Engineer: A binder for this site has to cover exposed hydrocarbon on helices while satisfying the charged side chains around it. The target is a SWIM zinc finger family protein from a Chloroflexota bacterium, possibly one domain of it.

Target: MASKDNRNPVAREVKAITLANTGAVEIKAGFALVASGTKNGVTYRVTRDRCTCPDATYRGGRCCHQIAAAIVCARIRRQRCEQHVSGVA

Starting minibinder, 93 residues: SMEVFIAKDGVRIRFPGTSVDVPMRNKNGTPLKVKSLRLINGTTIAADVEDNGRPASATIVIIEESDDYIRVFETITRGSDTRHDSMPLRKIN

Analyst: Every structure and binding outcome here is predicted, not measured. Initially, binder V61, I63 and F73 lie against a patch comprising target V10, E13, V14, I17 and I71. Binder E65 pairs with target R77 and R78, and the binder's N-terminal backbone hydrogen-bonds to the target's tail.

Engineer: Explain briefly how E65->Q changes binding.

Analyst: It sharply erodes predicted binding. On binder strand 6, E65 forms salt bridges with target R77 and R78. Glutamine is similar in size but neutral, and no reliable complex emerges, so the charge probably matters.

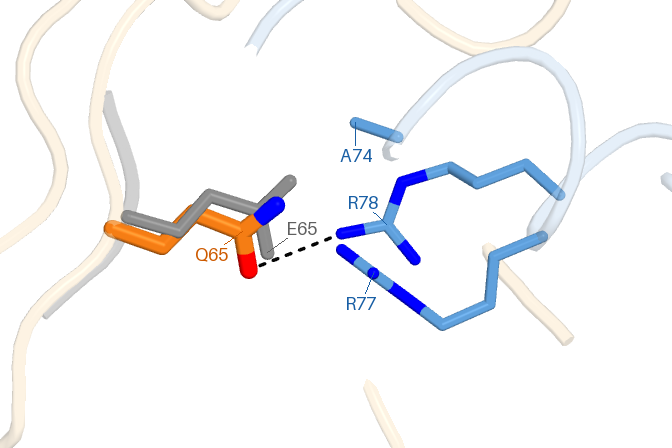
E65->Q beside target A74, R77 and R78, with the old side chain gray, the new one orange and target residues blue. In every panel, a dashed line is a polar contact in that particular model; the text goes by what most predictions agree on, which may be fewer bonds.

Engineer: Judge the G42->K variant: does binding drop?

Analyst: Yes, predicted binding drops steeply. This binder loop glycine only grazes target R75, R78 and Q83, and with lysine the binder's placement is uncertain. In this setting, a positive charge near arginines or reduced backbone freedom may be costly.

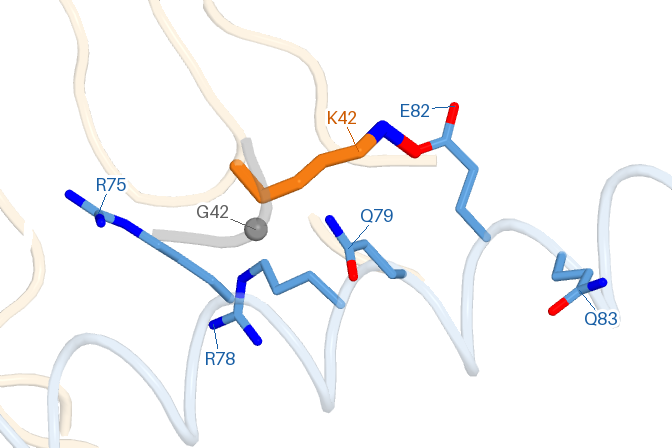
G42->K near target R75, R78, E82 and Q83.

Engineer: Is the binder worse after F5->Y?

Analyst: No, it is predicted to bind about the same. Either ring on binder strand 1 rests against target S86, and the hydroxyl appears to add nothing. The working design keeps phenylalanine.

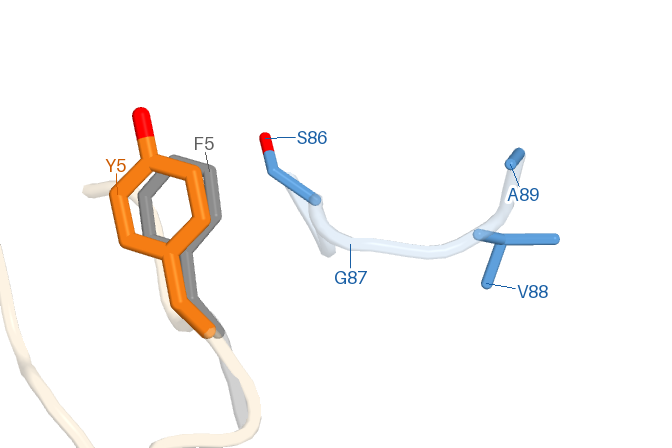
F5->Y beside target S86, V88 and A89.

Engineer: What does S1->Q + T44->W do to binding?

Analyst: It greatly weakens modelled binding. The binder's terminal S1 touches target E82, while T44 on strand 5 brushes target R75. The variant has no dependable pose. Tryptophan might crowd the interface, but neither mutation is isolated.

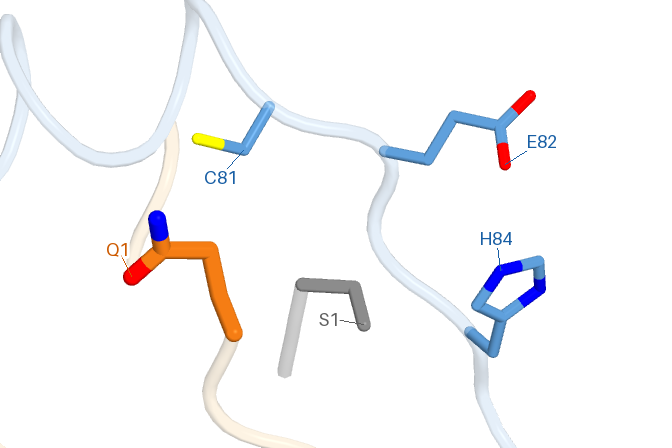
S1->Q near target C81, E82 and H84, with the variant overlaid on the earlier pose.

Engineer: Does binding fall with E64->S?

Analyst: Yes, it falls in the prediction. E64 on binder strand 6 scarcely reaches target R62, and the serine variant cannot be placed reliably. So light a contact explains little, though longer-range charge attraction may contribute.

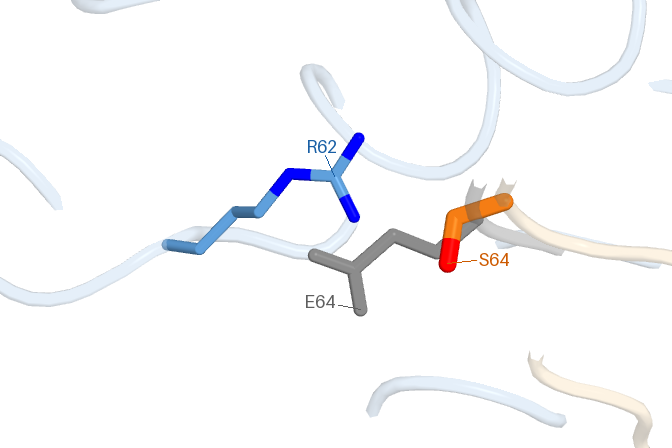
E64->S beside target R62.

Engineer: Is E64->N + E65->A worse than the working design?

Analyst: Yes, it is expected to bind far worse. Strand 6 gives up both the acid near target R62 and the one bridging target R77 and R78, leaving no convincing complex. That agrees with the single mutations at these positions.

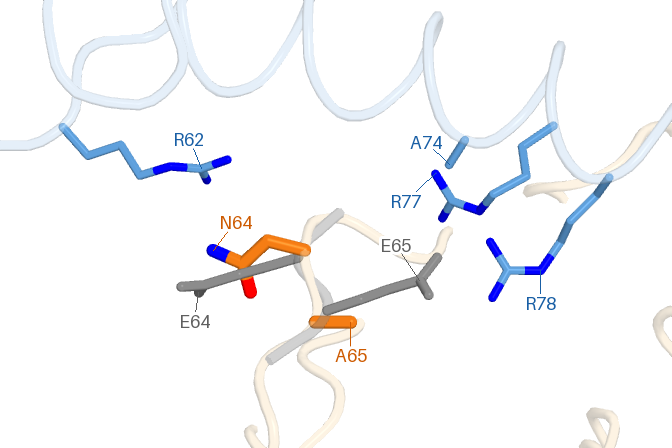
E64->N + E65->A overlaid on the earlier pose, near target R62, R77 and R78.

Engineer: How does I63->K + H84->F affect binding?

Analyst: Computed binding deteriorates badly. Binder I63 on strand 6 contacts target E13, I17 and I71, and binder H84 on strand 8 contacts target V10. The variant finds no clear placement. Burying lysine among isoleucines is a plausible penalty, although the phenylalanine may share the blame.

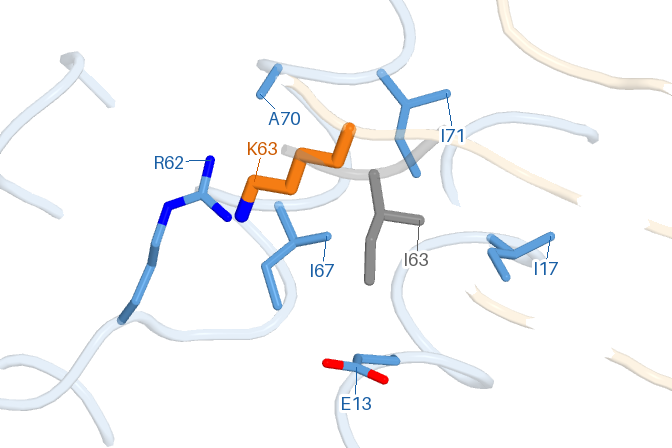
I63->K overlaid on the earlier pose, among target E13, I17, I67 and I71.

Engineer: Judge M2->I + I63->V: does binding drop?

Analyst: No, predicted binding climbs, and both mutations enter the working design. The pose shifts. Binder loop position 2 trades backbone hydrogen bonds with target E82 and H84 for packing against target R78. The smaller V63 keeps target E13, exchanges I17 and I71 for I67, and makes a backbone hydrogen bond to target R62.

Binder G42 also gains a backbone hydrogen bond to target R78, and binder E64 settles against target R62, while binder E3 leaves target H84. The binder seems to exchange tail contacts for a better fit near the helices, but neither mutation can take sole credit.

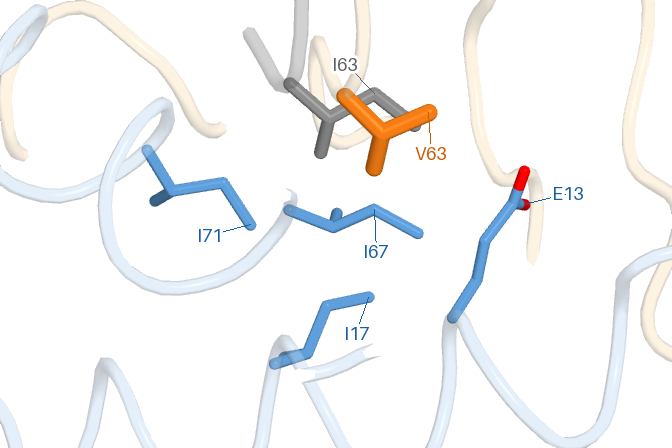
I63->V among target E13, I17, I67 and I71.

Engineer: Is the binder worse after S86->M?

Analyst: Yes, much worse by prediction. On strand 8, binder S86 touches target P9 and hydrogen-bonds to target E13. Methionine yields no trustworthy pose, probably because it removes the hydroxyl and needs more room.

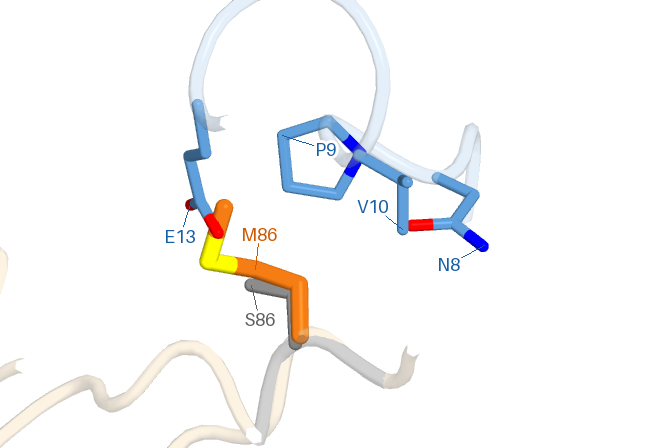
S86->M overlaid on the earlier pose, near target P9, V10 and E13.

Engineer: Describe the effect of E65->L.

Analyst: It severely erodes predicted binding. Binder E65 now bridges to target R78, and with leucine the docking is uncertain. As with glutamine and alanine, the missing negative charge is the likely cause.

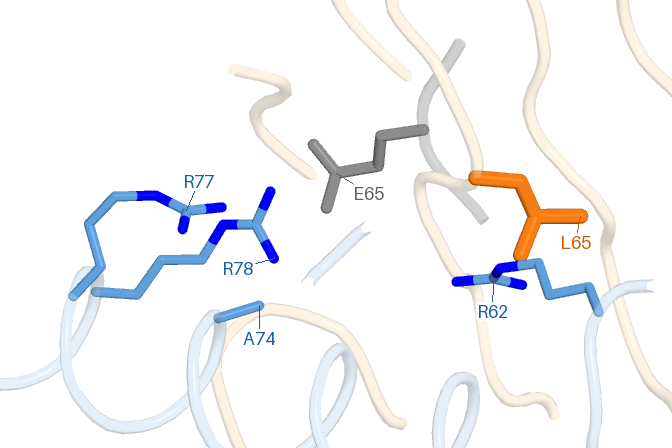
E65->L overlaid on the earlier pose, beside target A74, R77 and R78.

Engineer: Does binding decline with V4->R + V63->I?

Analyst: Yes, modelled binding declines sharply. V4 on binder strand 1 now lacks a consistent partner, whereas binder V63 meets target E13, I67 and R62. The variant has no settled pose. Restoring isoleucine may spoil the shifted fit, or arginine may disturb strand 1.

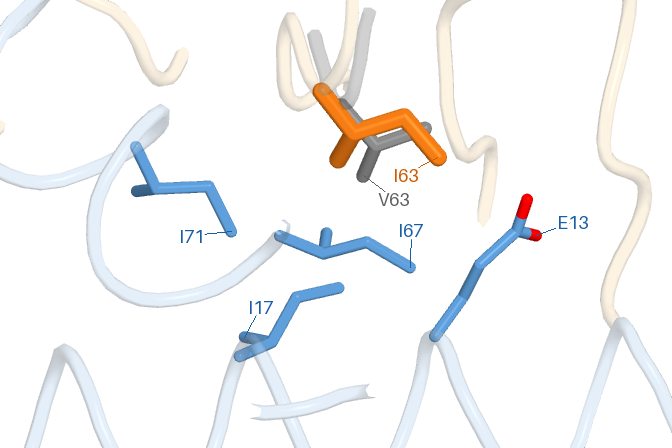
V63->I among target E13, I17, I67 and I71.

Engineer: Does F5->M make a worse binder than the working design?

Analyst: No, expected binding is about the same. Binder F5 has no persistent contact in this pose, while methionine reaches target S86 and A89. Binder I2 and E3 also pick up tail contacts. These bring no evident benefit, so F5 stays.

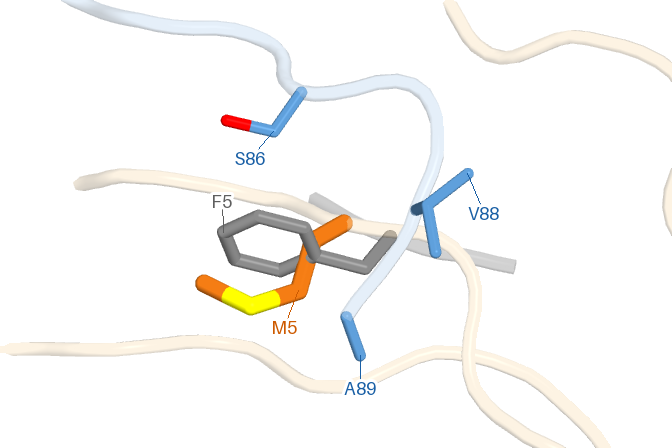
F5->M beside target S86, V88 and A89.

Engineer: How does V63->M change binding?

Analyst: It greatly reduces predicted binding. Methionine touches target E13, I17 and I71, giving up valine's I67 contact and backbone bond to R62. Binder N41, T43 and E64 lose their packing against target R75, A74 and R62, respectively. The longer side chain may prop the surfaces apart.

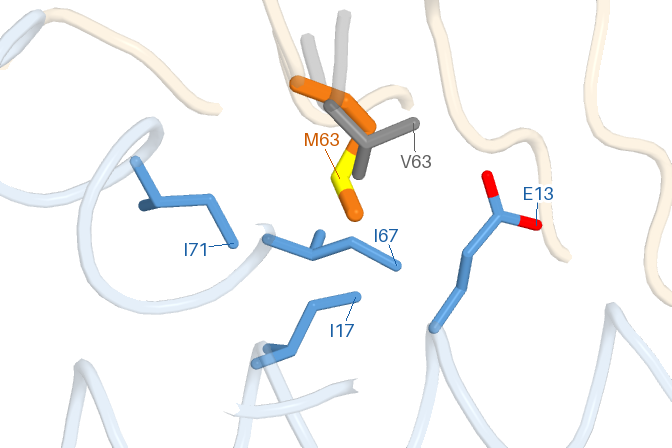
V63->M among target E13, I17, I67 and I71.

Engineer: Judge L37->A: does binding drop?

Analyst: No, it rises in the prediction, and A37 joins the working design. Neither leucine nor alanine at this position on binder strand 4 consistently touches the target, so contacts do not explain the gain.

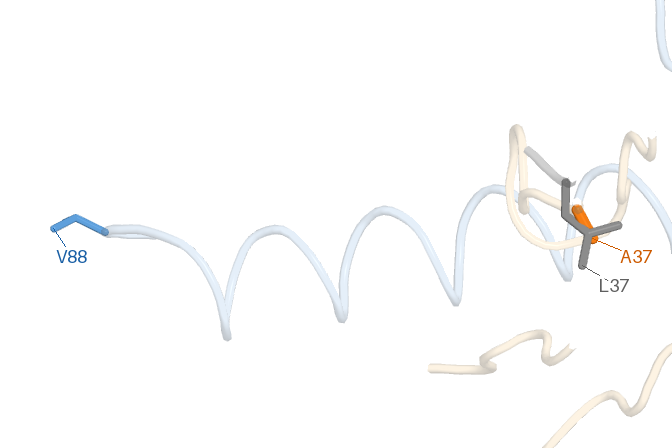
L37->A with target V88.

Engineer: Is the binder worse after P16->D?

Analyst: Yes, computed binding is far worse. This binder loop proline has no stable target contact, yet the aspartate variant cannot be docked with confidence. The contacts offer no explanation, though proline may help shape the loop.

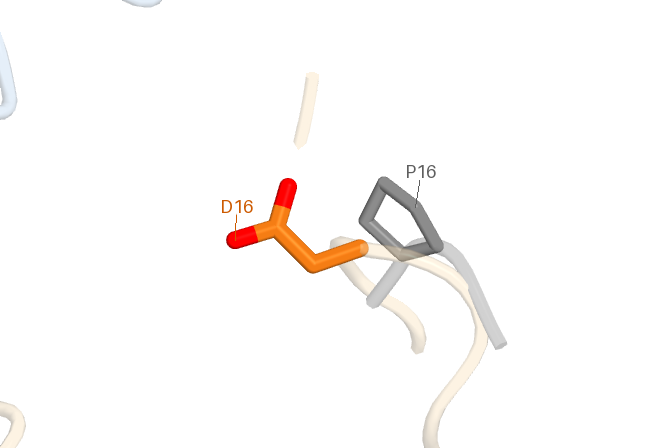
P16->D overlaid on the earlier pose, with no target residue close enough to draw.

Engineer: Explain what G42->K + F73->L does to binding.

Analyst: It boosts predicted binding, and both mutations are carried forward. Binder K42 retains the backbone hydrogen bond to target R78, lies against target R75 and R78, and forms a salt bridge with target E82. On strand 7, L73 covers target V10, E13, V14 and I17, as phenylalanine does. Binder F15 gains contact with target R78, and binder H84 with target V10 and V14.

G42->K alone fares badly in the starting design, so context evidently matters. The shifted pose or the leucine may accommodate it, but their contributions are not separated.

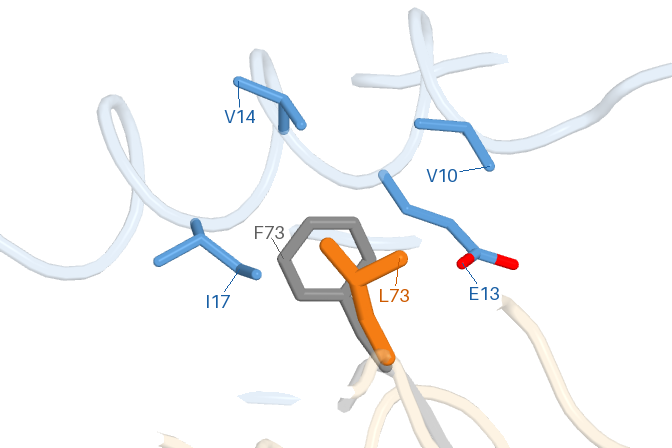
F73->L against target V10, E13, V14 and I17.

Engineer: Does binding drop with N41->E + V61->I?

Analyst: Yes, predicted binding drops heavily, and the pose changes. Binder position 41 on strand 4 goes from skimming target N21 and R75 to a salt bridge with target R48. Position 61 on strand 6 moves from target I17 to A70 and I71. The new contacts apparently cannot replace the old arrangement, and either mutation could be responsible.

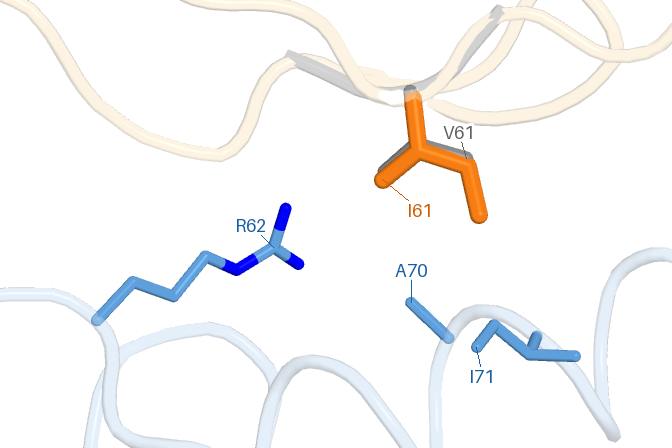
V61->I near target R62, A70 and I71, with the old binder overlaid on the new pose.

Engineer: Which design comes out best overall?

Analyst: The one carrying M2->I + L37->A + G42->K + I63->V + F73->L, which is predicted to bind far better than the start, with a confidently modelled interface.

Its sequence: SIEVFIAKDGVRIRFPGTSVDVPMRNKNGTPLKVKSARLINKTTIAADVEDNGRPASATIVIVEESDDYIRVLETITRGSDTRHDSMPLRKIN

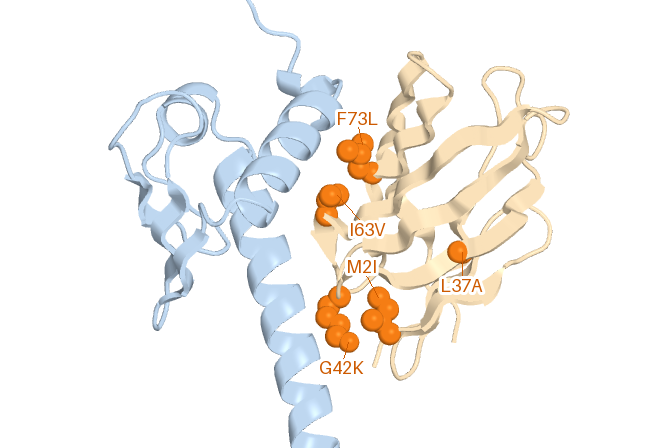
The whole final complex, with the target pale blue, the binder pale orange and side chains that differ from the start as orange spheres.

Engineer: What does this target want from a binder?

Analyst: The predictions favor compact packing on the helix bearing target V10, E13, V14 and I17, supplied by binder V61, V63, L73 and H84. Beside it, they favor a small hydrogen-bond donor at binder position 86 for target E13. Target R77 and R78 call for an acid at binder position 65. Binder I2, F15 and K42 pack around target R78, with K42 also reaching target E82, while binder T43 hydrogen-bonds to target R75.

They also favor alanine at binder position 37 and keeping P16, for reasons the contacts leave open. They disfavor neutralizing binder E64 or E65, lengthening the side chain at 63 and putting methionine at 86. Extra contact with the target's tail through binder position 5 offers no predicted gain, and lysine at 42 is favored only alongside the other retained mutations.